The target is pyridoxamine 5'-phosphate oxidase from Actinomycetes.

Target sequence: MREREKFLAEPRIATLAVRREGDAGPFTVPIWYHYEPGGDPWIVTYQKSRKSRLIELAGRFTLMVERVEPTLRHVSVEGPAEREDATWEQLRGIATRYMGEEGGRRFVEENWSSPEGQVLYRLRPERWVGQDVGALPGMRVAR

Starting minibinder: MAGMTEEERHEARKVLSKQFYAAIDNDDPAGIRRALRELIATATPEEFKYYIQNHYEYLPYLEED

In silico complex, binder last:
């Protein structure tokens, strides 16, 4: 359990997966996420994005992250979504996580003119799946 | 970037970002394409990655026309 939380704590690019209504397959896209061990992961997205609409309809989503080097590893977490209004602290924080302090500051100023344009979805973890395949004998990341 | 200072580029990108979101609000495919092209063309490598990843759902608009 602690190892999968450590893995998520690094600023990785997640795959967001969310169910569409009916029997259609899931909608999947890359996304930034925030995570600190012991807490719940969350994402932010434009309030009128397709991501936001589908999360509102499904009430839940999955985040999956993976790494190829130095070892093959993946972690997936799924659960109900809780909608929150994003704050400047949250927006600055996630931008800093992926772009650094100075780059994140400029990024927020350029891309997020107010927090009201973004919505935050907190994932309440119900199901975790993870594997570090590179720890198995003979399973090394090839060049 | 045609000789823009970093501050001029920064301010231009604020305008482009507002235009991008407004085009989304108005369901304006041509507006989305035009703003997104300029946001990508003026992007640093880190900004480029953001758009390719977090705005992935809008990338198909670049292939129209």
């Amino acid at each position: 359990m602690r190892e999968r939380e450590k893995f998520l704590a690094e600023p990785r690019i997640a795959t967001l997966a969310v169910r569409r209504e009916g029997d259609a397959g899931p909608f999947t896209v890359p996304i930034w996420y925030h995570y600190e061990p012991g807490g719940d992961p969350w994402i932010v997205t434009y309030q009128k994005s397709r991501k936001s609409r589908l999360i509102e309809l499904a009430g839940r989503f999955t985040l999956m992250v993976e790494r190829v080097e130095p070892t093959l590893r993946h972690v997936s977490v799924e659960g109900p979504a809780e909608r929150e209004d994003a704050t400047w602290e949250q927006l600055r924080g996630i931008a800093t996580r992926y772009m650094g302090e100075e780059g994140g500051r400029r990024f927020v100023e350029e891309n997020w003119s107010s927090p009201e344009g973004q919505v935050l979805y907190r994932l309440r973890p119900e199901r975790w799946v993870g594997q570090d395949v590179g720890a198995l004998p003979g399973m090394r990341v090839a060049r | 970037m045609a000789g823009m200072t970093e501050e001029e580029r920064h301010e231009a990108r604020k305008v482009l970002s507002k235009q991008f979101y407004a085009a989304i609000d108005n369901d304006d495919p041509a507006g989305i394409r035009r703003a997104l092209r300029e946001l990508i063309a003026t992007a640093t490598p880190e900004e480029f990655k953001y758009y390719i990843q977090n705005h992935y759902e809008y990338l198909p608009y670049l292939e129209e026309d």

No experiments stand behind what follows: every structure and every effect on binding is a prediction.

We begin with Arg13Ile, in the binder's first helix, where the arginine packs against target Glu110 and forms a salt bridge with it. The mutation is predicted neither to help nor to hurt binding, so the starting design remains the current lead. Isoleucine keeps the packing without the charge, which suggests that this salt bridge is dispensable.

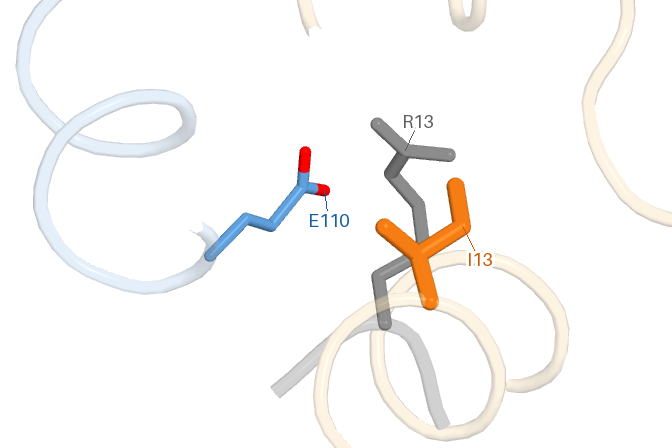
Arg13Ile beside target Glu110, with the old side chain in gray, the new one in orange and target residues in blue. Dashes in these pictures mark polar contacts in a single prediction; a bond that most other predictions lack is treated as absent in the text.

Round two replaces the same arginine with tyrosine. Carrying Arg13Tyr, the binder is expected to bind worse than the current lead. The ring leaves target Glu110 to hydrogen-bond with Asn111, while binder His10 and Lys14 lose contacts with target Glu109. Its bulk may disturb how the helix sits.

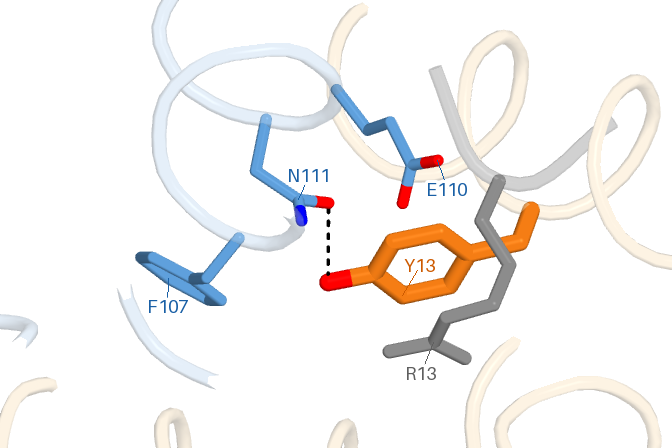
Arg13Tyr with target Phe107, Glu110 and Asn111.

Glu6Asn changes a first-helix residue that only grazes target Arg106. On the prediction, this variant may well bind as tightly as the current lead. Asparagine finds no stable partner, but there was apparently little to lose.

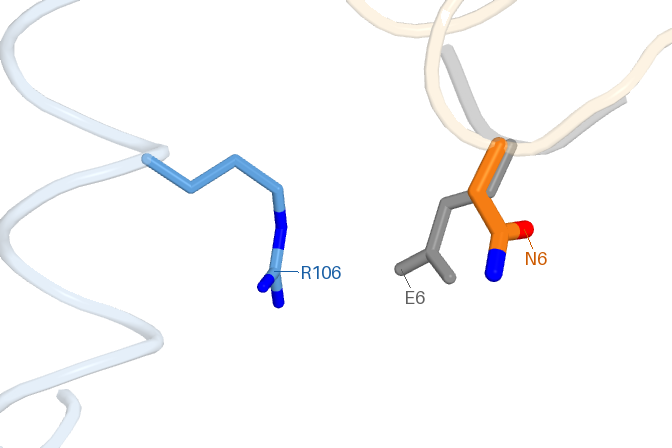
Glu6Asn near target Arg106.

Next comes Ser17Val + Glu57Asp. Ser17, in the first helix, hydrogen-bonds to the backbone of target Glu110 and Asn111; Glu57, in the third, bonds to the backbone of target Arg50 and pairs with Lys51. Together the mutations leave predicted binding about level and are not kept. Valine packs on target Asn111, and aspartate bridges to both Arg50 and Lys51. The tie could hide opposing effects.

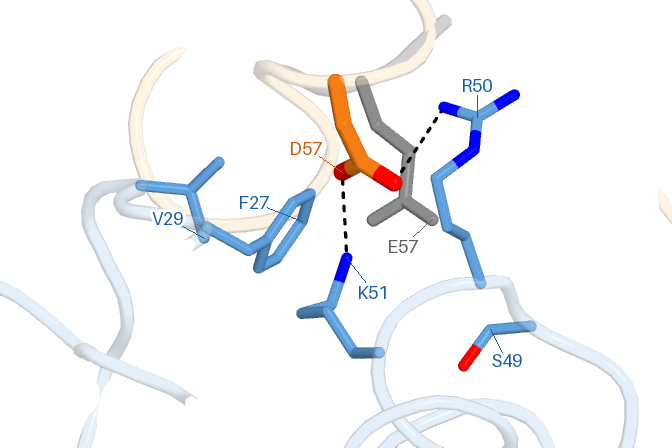
Glu57Asp among target Phe27, Arg50 and Lys51.

Lys14Asn + Glu57Tyr removes both the lysine lying against target Glu109 and Glu110 and the acid paired with target Lys51. With these mutations, the binder is predicted to bind far worse than the current lead. The model cannot place it reliably, so there are no new contacts to read. Losing complementary charge at both sites is a plausible cause, though neither mutation can be singled out.

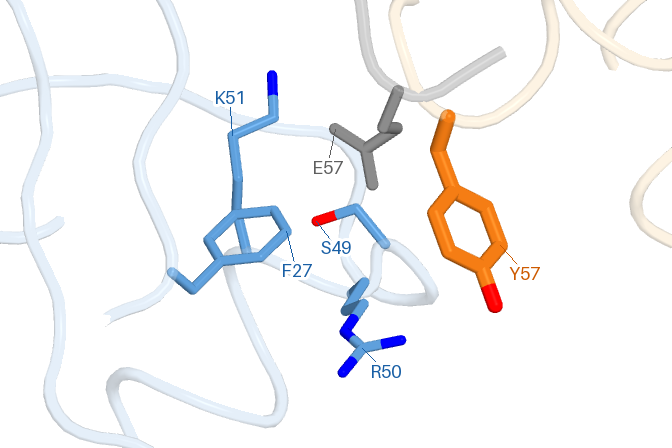
The Glu57Tyr site, with target Phe27, Arg50 and Lys51.

Glu57Arg reverses the charge facing target Arg50 and Lys51. This variant may well bind less tightly than the current lead, the calculation suggests. Arginine only brushes Arg50, the salt bridge is gone, and binder Tyr21 and Ile24 come away from target Tyr46. A basic patch probably wants an acid opposite it.

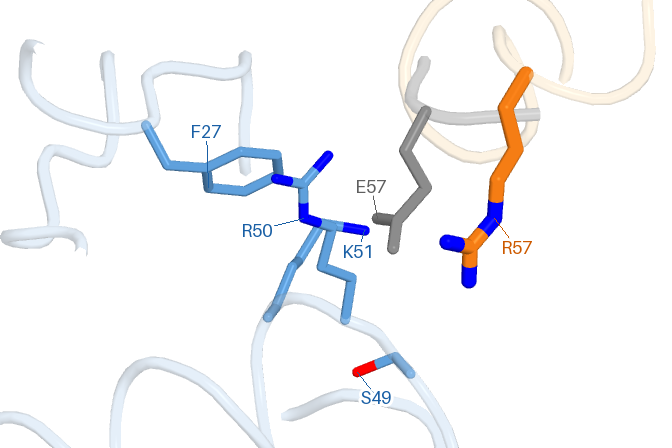
Glu57Arg facing target Arg50 and Lys51.

Ser17Val now appears alone, giving up the serine's bonds to the backbone of target Glu110 and Asn111. It helps predicted binding and becomes the current lead. Valine packs on Asn111, and that snug contact may be worth more than hydrogen bonds that water could equally supply. In hindsight, Glu57Asp seems to have cancelled this gain in round four, despite its added salt bridge.

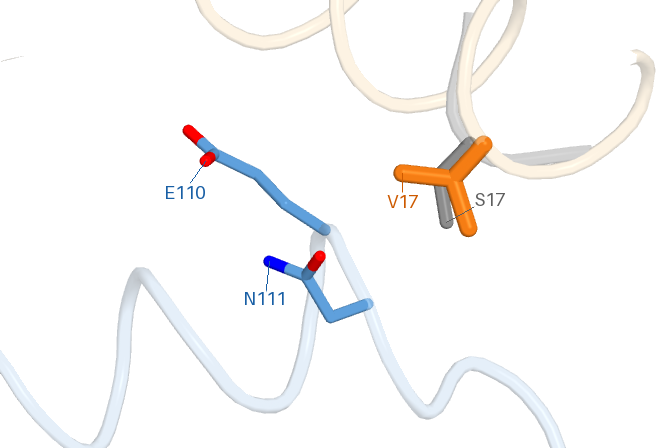
Ser17Val against target Glu110 and Asn111.

Val17Thr + Glu46Asp alters that valine on target Asn111 and a third-helix glutamate at the fringe of target Tyr98 and Met99. Carrying both, the binder is expected to bind worse than the current lead. Threonine restores a bond to the backbone of target Glu110, aspartate makes no lasting contact, and binder Gln53 slips off target Pro30. We cannot divide the loss between the two mutations.

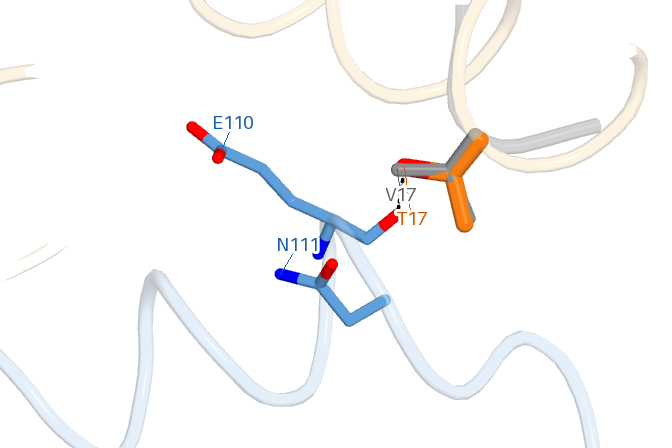
Val17Thr with target Glu110 and Asn111.

Asn54Gln lengthens a third-helix residue that packs on target Trp32 and hydrogen-bonds to its backbone, while its own backbone bonds to target Lys51. As modelled, the variant may well bind less tightly than the current lead. Glutamine keeps the Trp32 contacts, but the Lys51 bond goes. The extra methylene perhaps pushes the helix slightly out of position.

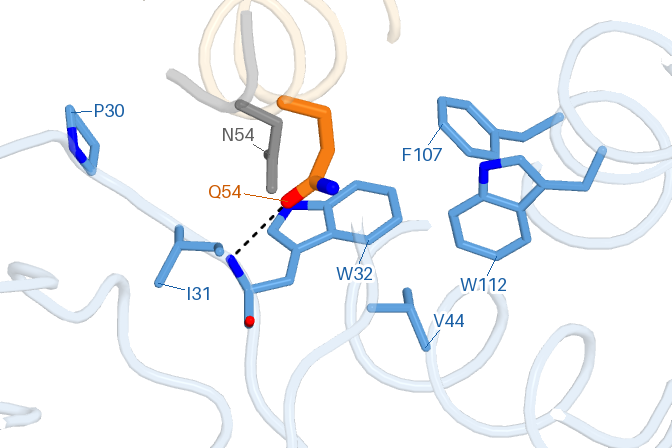
Asn54Gln among target Pro30, Ile31, Trp32 and Phe107.

Tyr21Lys replaces a first-helix ring resting on target Tyr46. The mutation hurts predicted binding here. Lysine still packs on Tyr46 and adds a bond to the backbone of target Asn111, so the contacts do not explain the loss.

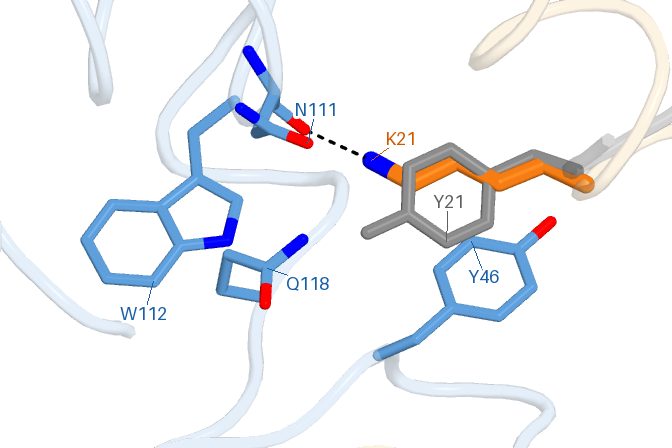
Tyr21Lys with target Tyr46, Asn111 and Trp112.

Val17Tyr puts a large ring where valine meets target Asn111. With it, the binder is computed to bind worse than the current lead. Tyrosine touches target Glu110 and hydrogen-bonds to Asn111, but binder Tyr50 shifts from target Phe107 to Tyr98. The ring may be too big to fit without moving its neighbours.

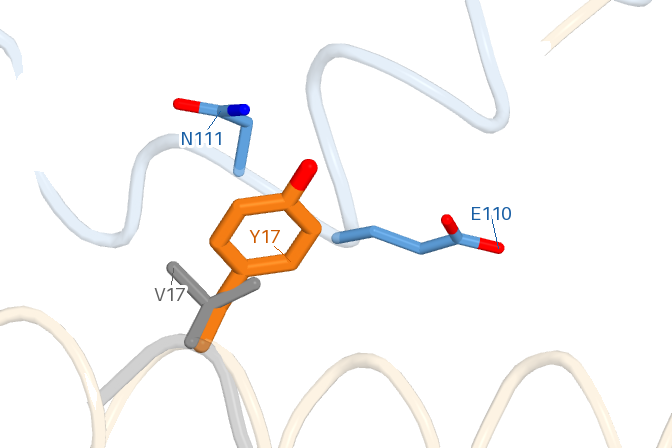
Val17Tyr beside target Glu110 and Asn111.

Tyr51Asp removes a third-helix tyrosine that hydrogen-bonds to target Asn111. The prediction is that this variant binds far less tightly than the current lead. Aspartate makes no stable contact, and binder Gln53 and Asn54 lose their respective holds on target Pro30 and the Trp32 backbone. A short acid probably cannot fill the ring's space, and may be unwelcome near target Glu110.

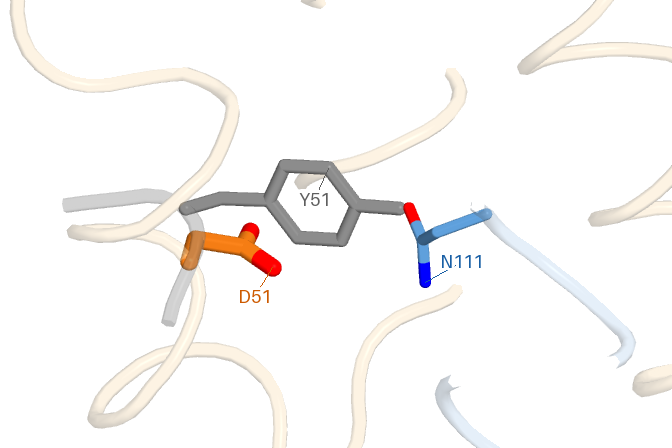
Tyr51Asp near target Asn111.

Val17Asn + Tyr21Lys changes the residues packed on target Asn111 and Tyr46, respectively. The pair hurts predicted binding. Asparagine bonds to the backbone of target Glu110 and lysine to that of Asn111, but position 21 leaves Tyr46. Binder Gln53 also loses target Ile13 and Pro30, and binder Tyr51 its bond to Asn111, so the new bonds may come at the expense of the third helix's fit.

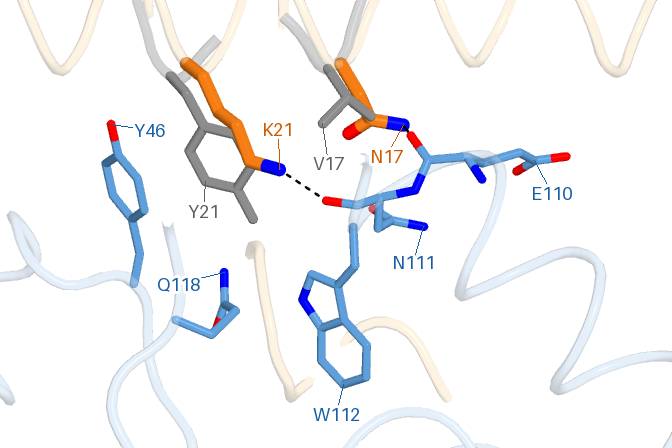
Val17Asn + Tyr21Lys with target Tyr46, Glu110 and Asn111.

Val17Asn + Gln53Val again replaces the valine on target Asn111, this time along with the third-helix glutamine lying on target Ile13 and Pro30. Carrying these, the binder is predicted to bind better, and it takes over as the current lead. Asn17 bonds to the backbone of target Glu110 and packs on Asn111, while Val53 extends its packing to target Ile31. A nonpolar side chain should suit that greasy patch better than an amide, although this round alone cannot assign the credit.

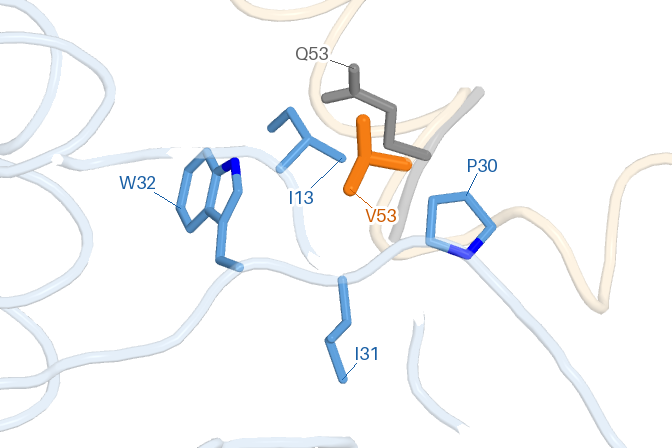
Gln53Val against target Ile13, Pro30, Ile31 and Trp32.

Lys14Ile replaces the lysine resting on target Glu109 and Glu110. In the model, this variant may well bind as tightly as the current lead, which stays in place. Isoleucine keeps the Glu110 contact and binder His10 packs on Glu109, so a positive charge seems unnecessary at position 14.

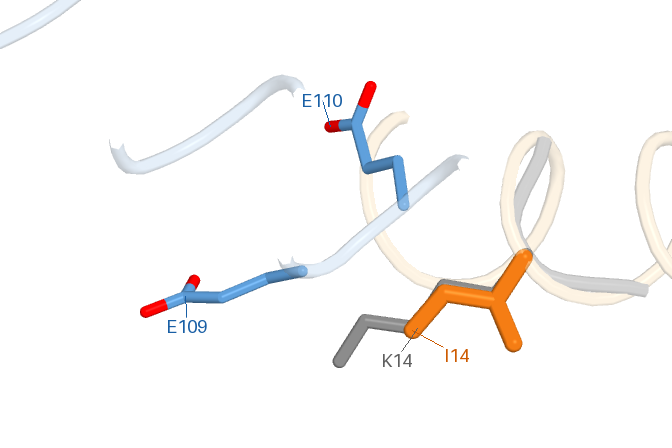
Lys14Ile beside target Glu109 and Glu110.

Glu6Tyr + Tyr21Ile changes the glutamate skirting target Arg106 and the tyrosine that, in this lead, both packs on target Tyr46 and hydrogen-bonds to Asn111. The combination hurts predicted binding. Tyr6 packs on Arg106, and Ile21 keeps Tyr46 but cannot make the hydrogen bond. That lost bond is a reasonable suspect, though Tyr6 could also contribute.

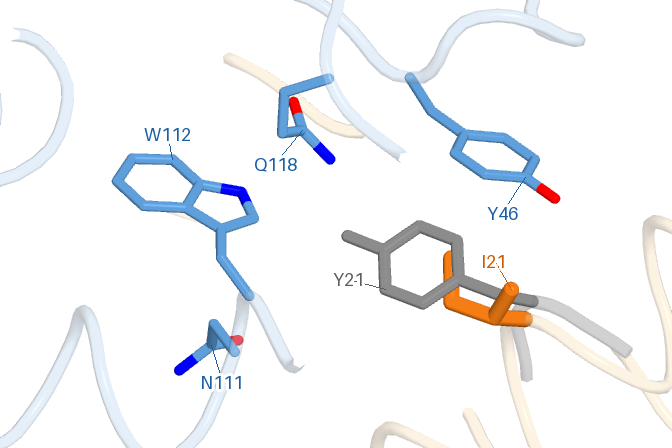
Tyr21Ile with target Tyr46, Asn111 and Trp112.

Tyr50Lys removes a third-helix ring that packs on target Trp32 and Phe107 and hydrogen-bonds to Asn111. With lysine there, the binder is expected to bind worse than the current lead. The new side chain turns toward target Met99 and the Tyr98 backbone, and binder Asn54 loses its bonds to target Trp32 and Lys51. A flexible, charged chain is probably a poor substitute in these aromatic surroundings.

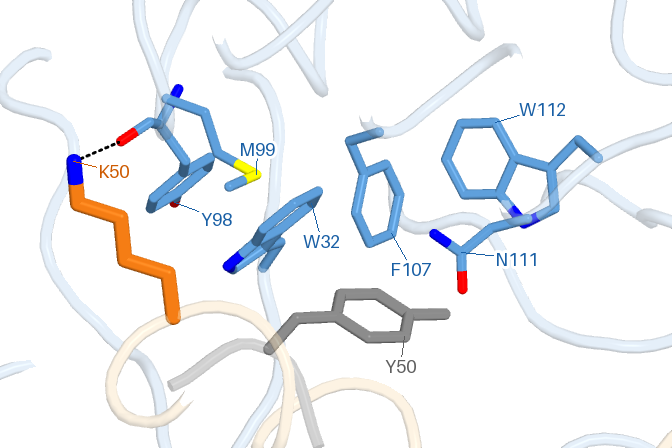
Tyr50Lys among target Trp32, Tyr98, Met99 and Phe107.

Tyr21Lys returns, now alongside Asn17 and Val53, replacing the tyrosine that contacts target Tyr46 and Asn111. This variant is predicted to bind more tightly and becomes the current lead. Lysine packs on Tyr46 and bonds to the Asn111 backbone, much as in round ten, so the difference appears to lie in its surroundings. Binder Tyr50 now settles on target Ile13, with a backbone bond to Trp32. The design differs from round thirteen's only by Gln53Val, so in this setting the valine does earn credit, perhaps by seating the third helix more securely.

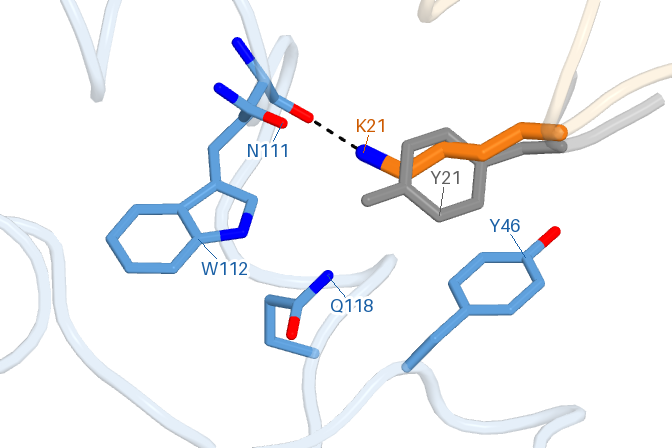
Tyr21Lys with target Tyr46, Asn111, Trp112 and Gln118.

This is the best design overall. It carries Ser17Asn + Tyr21Lys + Gln53Val relative to the start, and is predicted to bind far better, with a confidently modelled interface.

Final sequence: MAGMTEEERHEARKVLNKQFKAAIDNDDPAGIRRALRELIATATPEEFKYYIVNHYEYLPYLEED

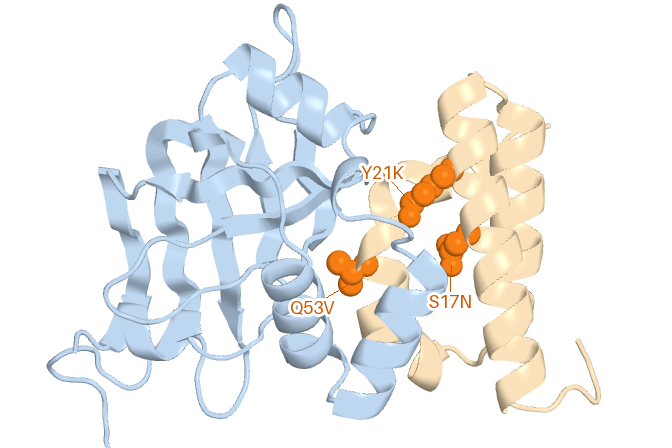
The final complex, with the target in pale blue, the binder in pale orange and the side chains that differ from the start as orange spheres.

From the binder's third helix, the predictions favor a compact nonpolar residue at 53, against target Ile13, Pro30, Ile31 and Trp32. Around it they favor tyrosines at 50 and 51, which between them cover target Tyr98, Met99 and Phe107, and asparagine rather than glutamine at 54. Position 57 does best as glutamate, facing target Arg50 and Lys51.

Along the first helix, they favor a modest-sized residue at 17, against target Glu110 and Asn111, and one at 21 that can both lie on target Tyr46 and hydrogen-bond to Asn111. Asparagine and lysine fill those roles best, but come out ahead only with Val53 present. Binder His10, Ile24 and Asp25 also sit in the interface, though none was varied. Position 6 tolerates asparagine, and 13 and 14 each tolerate isoleucine.

The predictions argue against bulky rings at 13 or 17, charged replacements for the tyrosines at 50 and 51, and a positive charge at 57. They also caution against judging a mutation by its added hydrogen bonds or salt bridges, since the same side chain can help or hurt depending on the rest of the binder.